# Fitting a helical minibinder to a putative ABC transporter ATP-binding protein

The target is a putative ABC transporter ATP-binding protein from Intrasporangiaceae, and the sequence shown may be one domain of it. The site consists largely of loops and helices, with aromatic side chains set among charged ones.

Target sequence: MAGALDTPADAGSPPPSATDPGARIALRDISARWSPERPLALDPLDLDLPVGEHLAIVGPNGSGKSTLLAVLARHLDPETGSYAIGEADALSTDLAATRRHYAVVDDTPHIFASTLRENLRFAAPGGNDAGDPRSAGVAVPDDELRDALRLAGLGEWLAGLPDGLDTRLGTGGRGISGGERARLGLARALVSGRPAILLDEPVAHLDSATAREVINDLVQASSTRTLVMVSHRDDGRDGFQHTVSLESPTRSV

The binder has 67 residues and meets the site with two helices.

Starting binder sequence: MEERRKIIERMIKFLWELYEDFEDESQAVLFKLKETNPEAYKEFKPLAMEIYNAFHDILMALEELAR

Backbone model:
Amino acid sequence: MAGALDTPADAGSPPPSATDPGARIALRDISARWSPERPLALDPLDLDLPVGEHLAIVGPNGSGKSTLLAVLARHLDPETGSYAIGEADALSTDLAATRRHYAVVDDTPHIFASTLRENLRFAAPGGNDAGDPRSAGVAVPDDELRDALRLAGLGEWLAGLPDGLDTRLGTGGRGISGGERARLGLARALVSGRPAILLDEPVAHLDSATAREVINDLVQASSTRTLVMVSHRDDGRDGFQHTVSLESPTRSV
Amino acid sequence: MEERRKIIERMIKFLWELYEDFEDESQAVLFKLKETNPEAYKEFKPLAMEIYNAFHDILMALEELAR
Repeated sequence: MAGALDTPADAGSPPPSATDPGARIALRDISARWSPERPLALDPLDLDLPVGEHLAIVGPNGSGKSTLLAVLARHLDPETGSYAIGEADALSTDLAATRRHYAVVDDTPHIFASTLRENLRFAAPGGNDAGDPRSAGVAVPDDELRDALRLAGLGEWLAGLPDGLDTRLGTGGRGISGGERARLGLARALVSGRPAILLDEPVAHLDSATAREVINDLVQASSTRTLVMVSHRDDGRDGFQHTVSLESPTRSV
Repeated sequence: MEERRKIIERMIKFLWELYEDFEDESQAVLFKLKETNPEAYKEFKPLAMEIYNAFHDILMALEELAR
């Protein structure tokens, strides 16, 4: 009987760590446009990003930075070239599986009108008690949520919250600063357990001092995960092993 | 009781799959609009977020019923 109804995991045993090292990301001769009527948004480029390494993509507005992220996240098919995740051709692999390789964090992460706990859990595989098909039926423990917040630089902030993880955020809840919002987006990505994190201008709305702090914390929190950050800012790049500079796409099209 | 819970769990599974499909498509639209039509991006993003909130609320309500 119990086995047919998904016997619960031992409540005293945490799930295995989700520190999946991921896979090498390789692009060759990748180009892209947003429609046939528009010029290339991303000129052909090659990219080789070893497992667990950090890449900063820089360049002027319109140089293709966000377009490259869209190609990596499989939200835009490239016009030319090949894209591999490890040994797999990402362009012929199941779309959902390829997209779930990444946690994508944009410049204004969405905050649900719910508790802090639920805002973090919603990102994780099986992030609640519900039968999420990706889940083993185990909700992310509160200690892992607190660890993700600490790694994102919100440890003291959390300690100062009277209701802790039960603090309500979003509409009708406690207001949060731009820096707190950016760090919550990072914490959510860490909780997701995904092998790679894509960051689209994660500190665009922050002053330089806060931006440097957020980027430094991000780099340390992601030391074992592949990280790709698009930014026009120079703050905190010391932890990025690779930098790619993009230039405005060719206008001949 | 177990049959009711199984039915609710199937509904939850369906809604998670539907939410993932909606999120995937809306994110593709958001990436495109951010680059090609920033005014439409500013209009669409809050609407997509409202729909994400609605999915979240329904899933939370179903989880309470399954308990």

All structures and effects on binding here are computed rather than measured, reflecting how a structure prediction model judges the interface. Each trial makes substitutions in the parent, the best binder so far, and is compared with it.

## The aromatic patches and their margins

Trial 1. Binder H56, on the second helix, lies against target F112, S114 and F122 and hydrogen-bonds to S114. What does H56E do?

Result: Predicted affinity is lower, and the parent stays. The variant cannot be placed reliably, so its contacts are unknown. A charged carboxylate is probably a poor replacement for a ring that fits against phenylalanines.

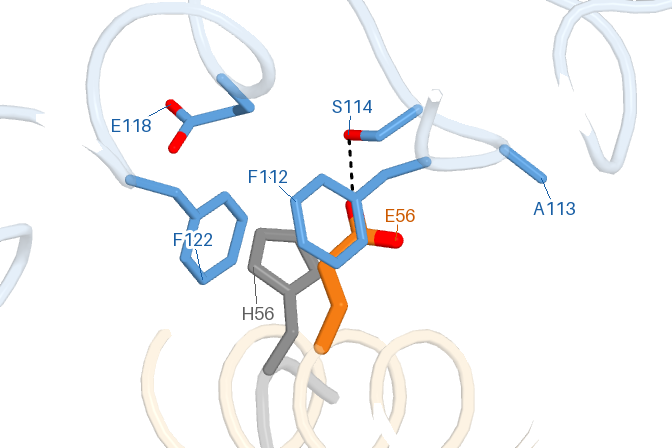
H56E near target F112, S114 and F122, with the old side chain gray, the new one orange and target residues blue. Dashes in these pictures mark polar contacts in a single prediction; the text counts only contacts that most of the models share.

Trial 2. Binder E17, on the first helix, has no consistent partner on the target. Does removing its charge with E17Q matter?

Result: The predicted effect is neutral, and the substitution is not kept. Q17 finds no partner either, which may explain the indifference.

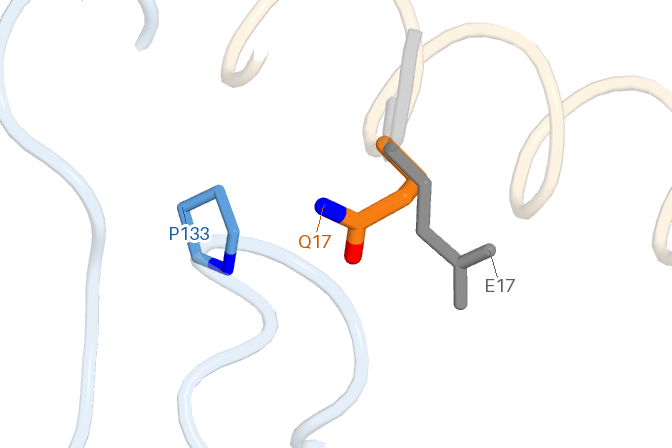
E17Q shown with target P133.

Trial 3. Binder K32 and E35, late in the first helix, both rest against target W34. How does K32H+E35M fare?

Result: Predicted affinity is higher, and this becomes the parent. Both new residues contact target W34, and H32 also hydrogen-bonds to its backbone. Elsewhere, binder E20 and D21 engage target R100, while binder K34 loses its salt bridge to target D200. A ring and a nonpolar chain plausibly suit tryptophan better than charged chains, though neither substitution can be credited alone.

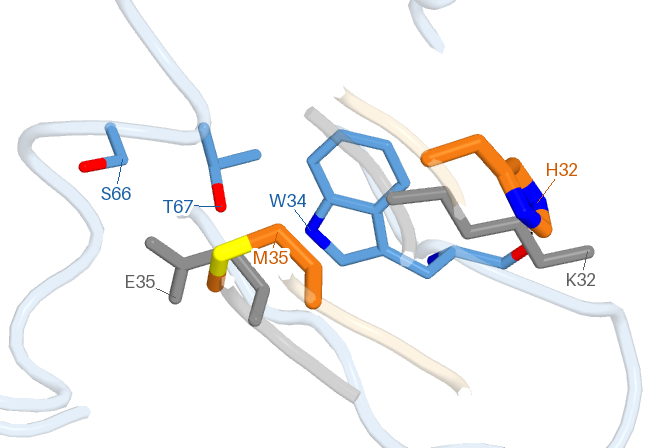
K32H+E35M beside target W34, S66 and T67.

Trial 4. Binder K13, on the first helix, only grazes target D129, and binder F55, on the second, makes no lasting target contact. What follows from K13R+F55K?

Result: The predicted effect is strongly negative, so the parent stands. No dependable bound arrangement emerges. F55 may help hold the binder's helices together, a job ill suited to lysine, but the substitutions are not tested separately.

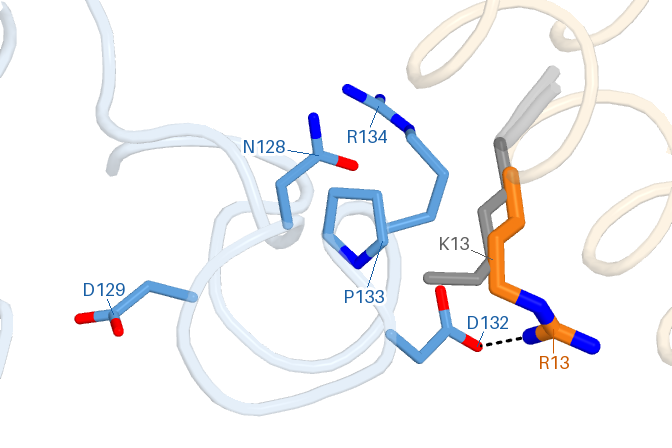
K13R with target D129, D132 and R134.

Trial 5. On the binder's first helix, Y19 contacts target F122, while Q27 skims target H75 and A28 sits against it. What is the effect of Y19W+Q27H+A28V?

Result: Predicted affinity is about the same, and the parent is retained. Binder W19 adds contact with target F112 and a hydrogen bond to the F122 backbone, and binder E63 pairs with target R121. Contacts with target H75 are unchanged. The added interactions do not explain the flat outcome.

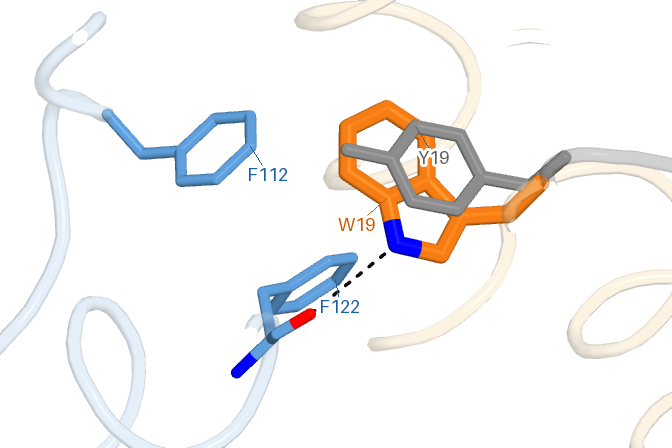
Y19W next to target F112 and F122.

Trial 6. Binder F31, on the first helix, leans on target A70 and H75. What happens with F31M?

Result: The predicted effect is positive, and M31 is carried forward. It contacts target W34 instead, joining binder H32 and M35. The flexible chain may fit this spot better than a rigid ring, outweighing a lost hydrogen bond between binder K45 and target T108.

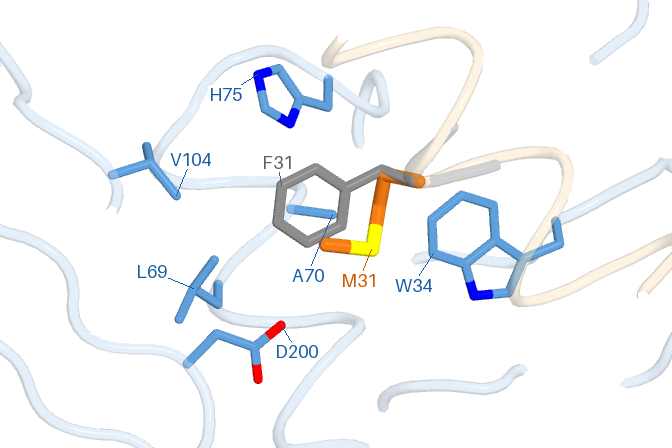
F31M among target W34, A70 and H75.

## Around target R100 and F122

Trial 7. Binder E20, midway along the first helix, lies along target R100 and forms a salt bridge with it. How does E20H compare?

Result: Predicted affinity rises, giving a new parent. H20 hydrogen-bonds to the backbone of target F122 and A124 and touches A123. Binder W16 gains contact with target R121 and a hydrogen bond to the A124 backbone, while binder Y19 reaches target F112. The compact polar ring seems to anchor the helix where its neighbors also fit better.

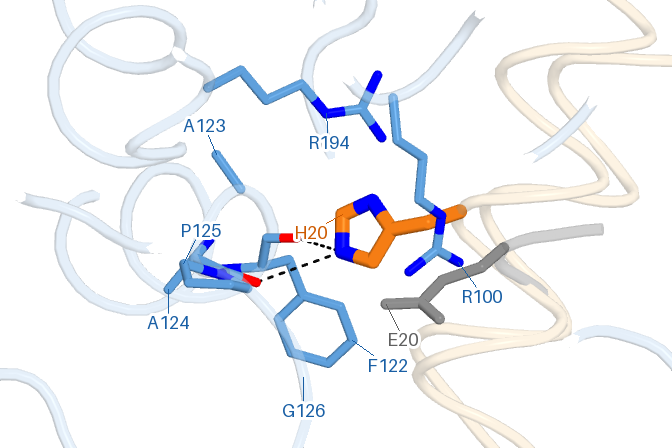
E20H with target R100, F122, A123 and A124.

Trial 8. Binder Y19 now sits against target F112. What comes of removing its hydroxyl with Y19F?

Result: There is little predicted change, and Y19 stays. F19 keeps the contact, suggesting that the ring matters more than the hydroxyl. Binder H32 loses its hydrogen bond to target W34 without evident cost.

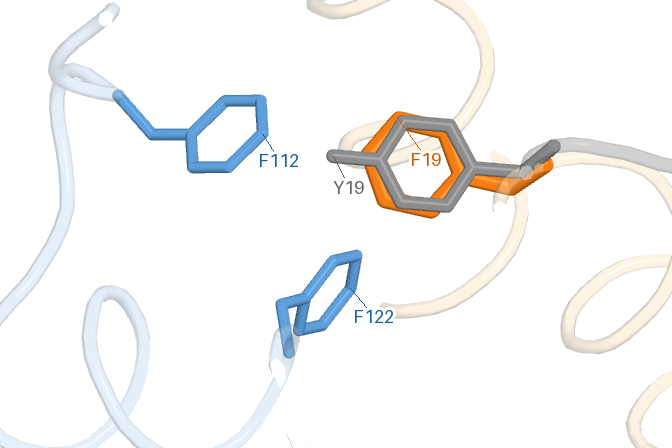
Y19F beside target F112 and F122.

Trial 9. Binder E17 has a backbone hydrogen bond with target R100, binder E25 a salt bridge with target R99, and binder H56 contacts with target F112, S114 and F122. What does E17I+E25F+H56Y do?

Result: Predicted affinity is much lower, and none of these is kept. The binder shifts, with I17 out of contact and F25 only brushing the target. Y56 still hydrogen-bonds to target S114 but leaves F122, and binder W16 loses target R121, A124 and G126. Tyrosine's bulk may displace the binder, although the lost polar contacts could also contribute.

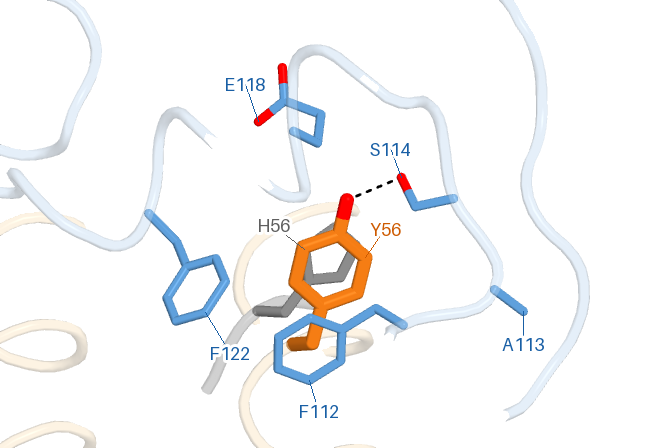
H56Y near target F112, S114 and F122.

Trial 10. Binder E17 retains its backbone hydrogen bond with target R100 in the parent. Does the shorter, neutral side chain of E17N make a difference?

Result: Predicted affinity holds roughly level, leaving the parent in place. N17 makes only glancing contact with target R100, G126 and G127, so the hydrogen bond probably contributes little.

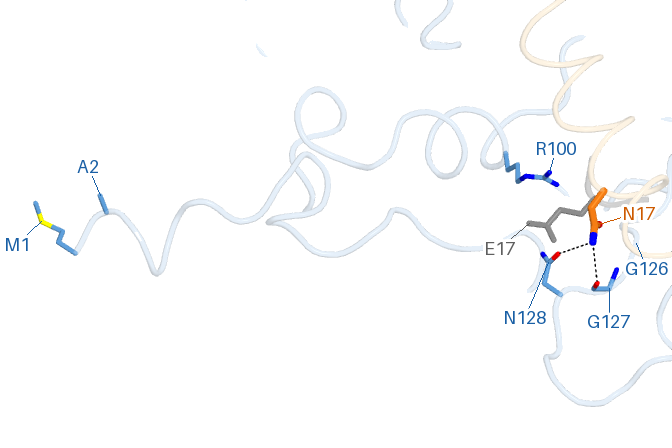
E17N with target R100, G126 and G127.

Trial 11. Binder H20 touches target A123 and hydrogen-bonds to the backbone on either side. How does H20L fare?

Result: The predicted effect is negative, and H20 remains. L20 lies against target R100 instead, and binder W16 loses target R121, A124 and G126. Neither leucine nor the earlier glutamate reproduces histidine's bonds to the target backbone, supporting the idea that these position the helix.

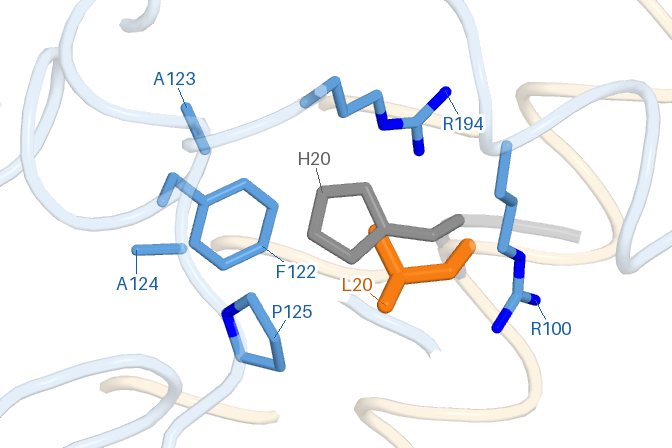
H20L alongside target R100, F122, A123 and A124.

Trial 12. Binder E17 is linked to target R100 by a backbone hydrogen bond. What does introducing a ring with E17H do?

Result: The predicted effect is negligible, and the parent is unchanged. H17 preserves the bond. With glutamine and asparagine also neutral in effect, this position appears to accept varied polar side chains.

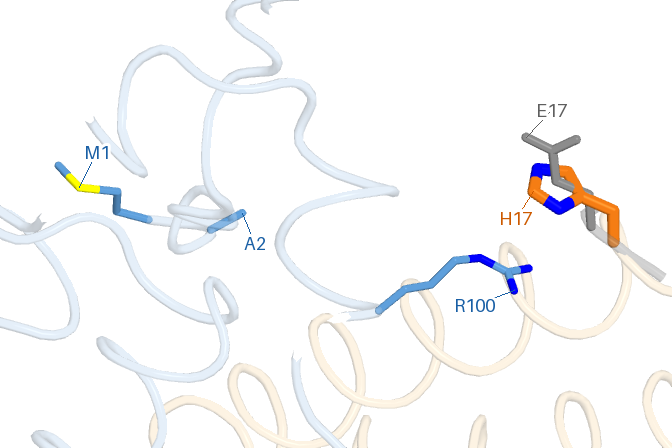
E17H near target M1, A2 and R100.

## Along the binder's second helix

Trial 13. Binder M49 contacts target H110, binder L59 meets target F122, and binder M60 touches target E118 and F122. What is the outcome of M49F+L59I+M60L?

Result: Predicted affinity is higher, and all three enter the parent. F49 rests on target H110, while I59 and L60 meet target F122, with L60 no longer touching E118. The partners hardly change, so a closer fit from less flexible side chains at 49 and 60 is one possibility. Individual contributions are unresolved.

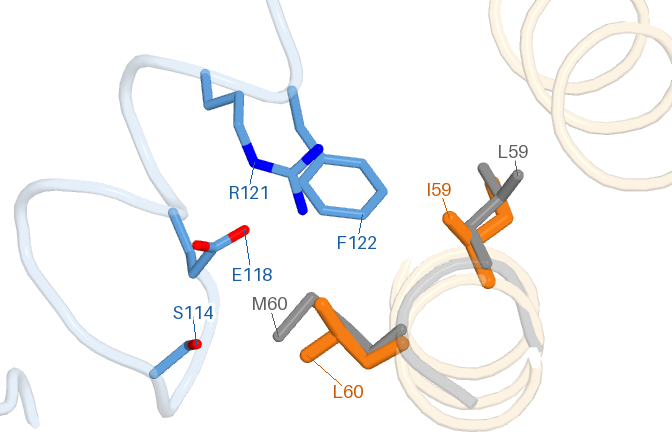
L59I+M60L beside target E118, R121 and F122.

Trial 14. Binder F49 lies on target H110, and binder H56 against target F112, S114 and F122. What happens with F49A+H56Y?

Result: Predicted affinity falls sharply, and the parent is kept. A49 scarcely reaches target H110, Y56 loses target F122, and the binder shifts, taking its W16 away from target R121 and A124. The resemblance to trial 9 casts suspicion on tyrosine, but H56Y is never tested alone, and removing the F49 ring may also be costly.

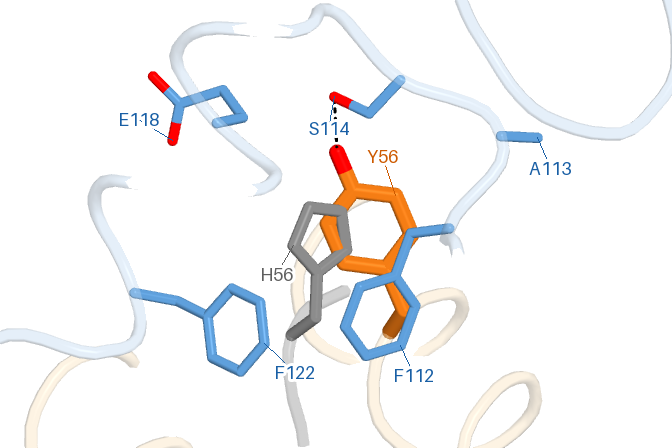
H56Y with target F112, S114, E118 and F122.

## Around target W34, H75 and D106

Trial 15. Binder M35 sits against target W34. How does M35Y compare?

Result: Predicted affinity is essentially unchanged, so M35 stays. Y35 keeps target W34, hydrogen-bonds to target S66 and makes a backbone hydrogen bond with target R38. The new bonds may merely replace ones made with water.

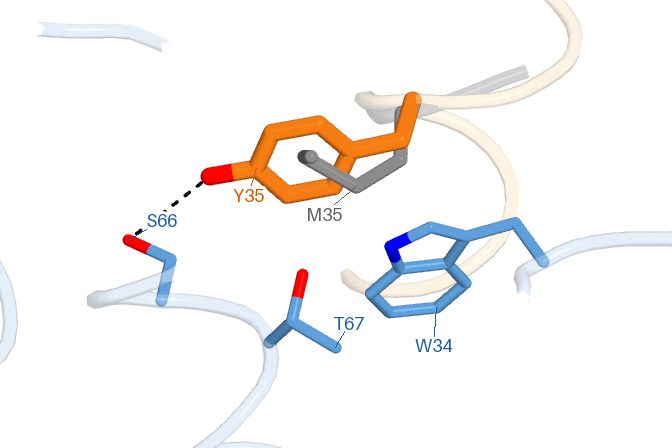
M35Y next to target W34, S66 and T67.

Trial 16. Binder K45, early in the second helix, forms a salt bridge with target D106 and hydrogen-bonds to T108. Binder A66, at the far end, has no regular target contact. What does K45T+A66K do?

Result: The predicted effect is negative, and the pair is dropped. Neither new residue engages the target, and binder E9, W16 and Q27 lose contacts too. Threonine lacks lysine's reach and charge, which is the likelier cause, though K66 cannot be excluded.

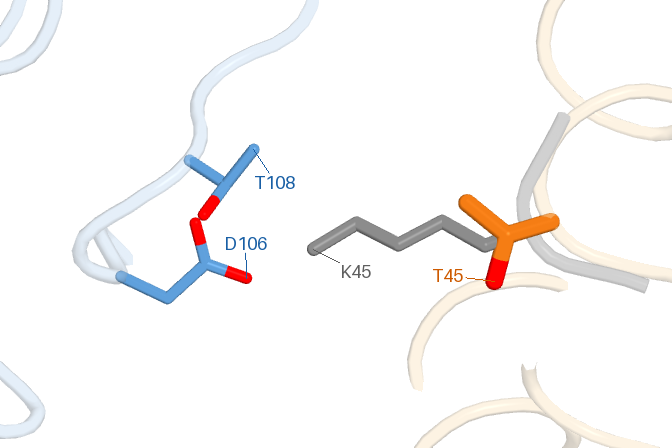
K45T near target D106 and T108.

Trial 17. On the binder's first helix, E17 now only brushes target R100, and K34 just reaches target D200. What follows from E17F+K34P?

Result: Predicted affinity is lower, and the parent stands. F17 contacts target G131, P34 has no stable partner, and binder T36 loses its hold on target R38, despite new contacts by binder K13 and Q27. Proline lacks a backbone amide hydrogen and may distort the helix end, but its effect is not isolated.

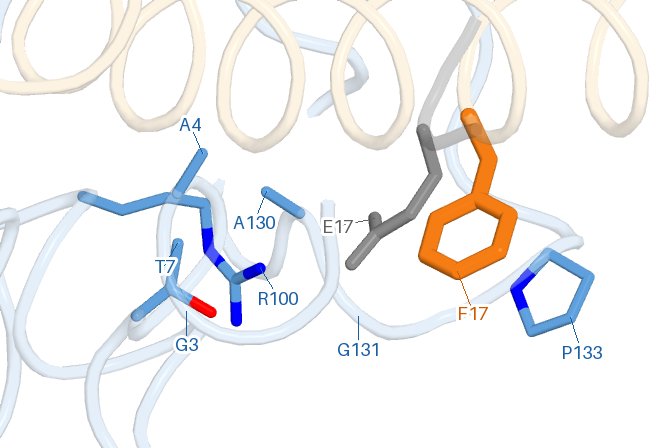
E17F among target R100, A130, G131 and P133.

Trial 18. Binder A28 touches target H75, while binder Y52, on the second helix, spans target H110 and F112. What is the effect of A28L+Y52H?

Result: The predicted effect is negative, and neither substitution is kept. L28 still meets target H75, but H52 reaches only target H110. Binder Y19 also loses target F112, and binder M31 moves from target W34 to A70. Reduced coverage of F112 may be responsible, although leucine's bulk could also disturb the fit.

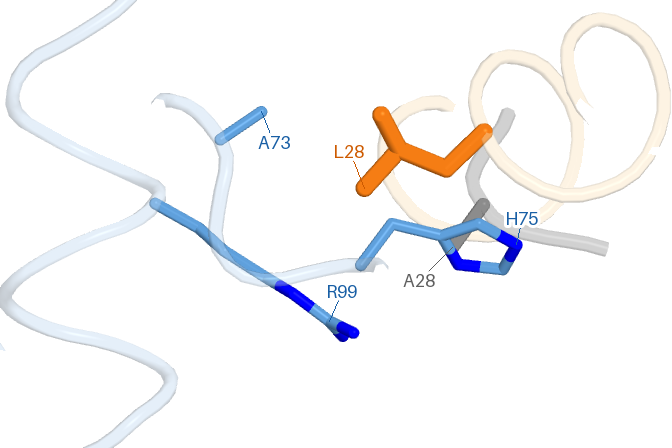
A28L beside target A73, H75 and R99.

## The whole interface

The best design is the one from trial 13, carrying E20H+F31M+K32H+E35M+M49F+L59I+M60L. Its predicted affinity is far higher than that of the starting binder, and its interface is modelled with confidence.

Final binder sequence: MEERRKIIERMIKFLWELYHDFEDESQAVLMHLKMTNPEAYKEFKPLAFEIYNAFHDIILALEELAR

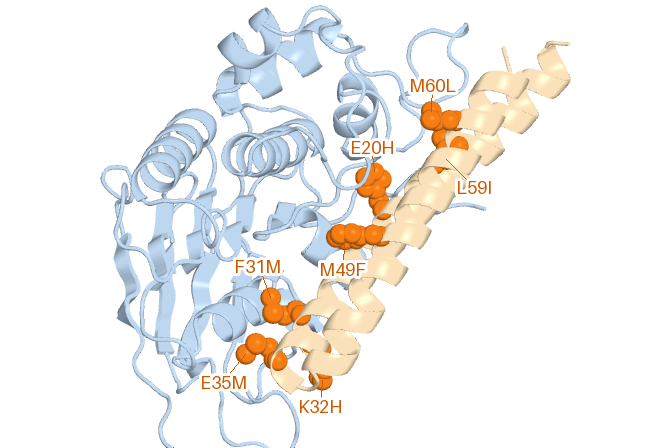
The final complex, with the target pale blue, the binder pale orange and side chains that differ from the start as orange spheres.

The predictions favor a binder that covers target F112 and F122 with rings at binder positions 16, 19, 52 and 56, supported by branched nonpolar residues at 59 and 60. Histidine is the preferred residue among those tried at binder 20 and 56, where it combines close contact with hydrogen bonding. Target H110 is matched by a large nonpolar side chain at binder 49. Around target W34, the favored binder residues are methionine at 31, histidine at 32 and methionine or tyrosine at 35. A long, positive side chain at binder 45 complements target D106, while binder 17 tolerates several polar residues.

The predictions disfavor glutamate at binder 56 and glutamate or leucine at 20. Less certainly, because the evidence comes from combined substitutions, they also argue against tyrosine at 56, smaller residues at 45, 49 or 52, lysine at 55 and proline at 34.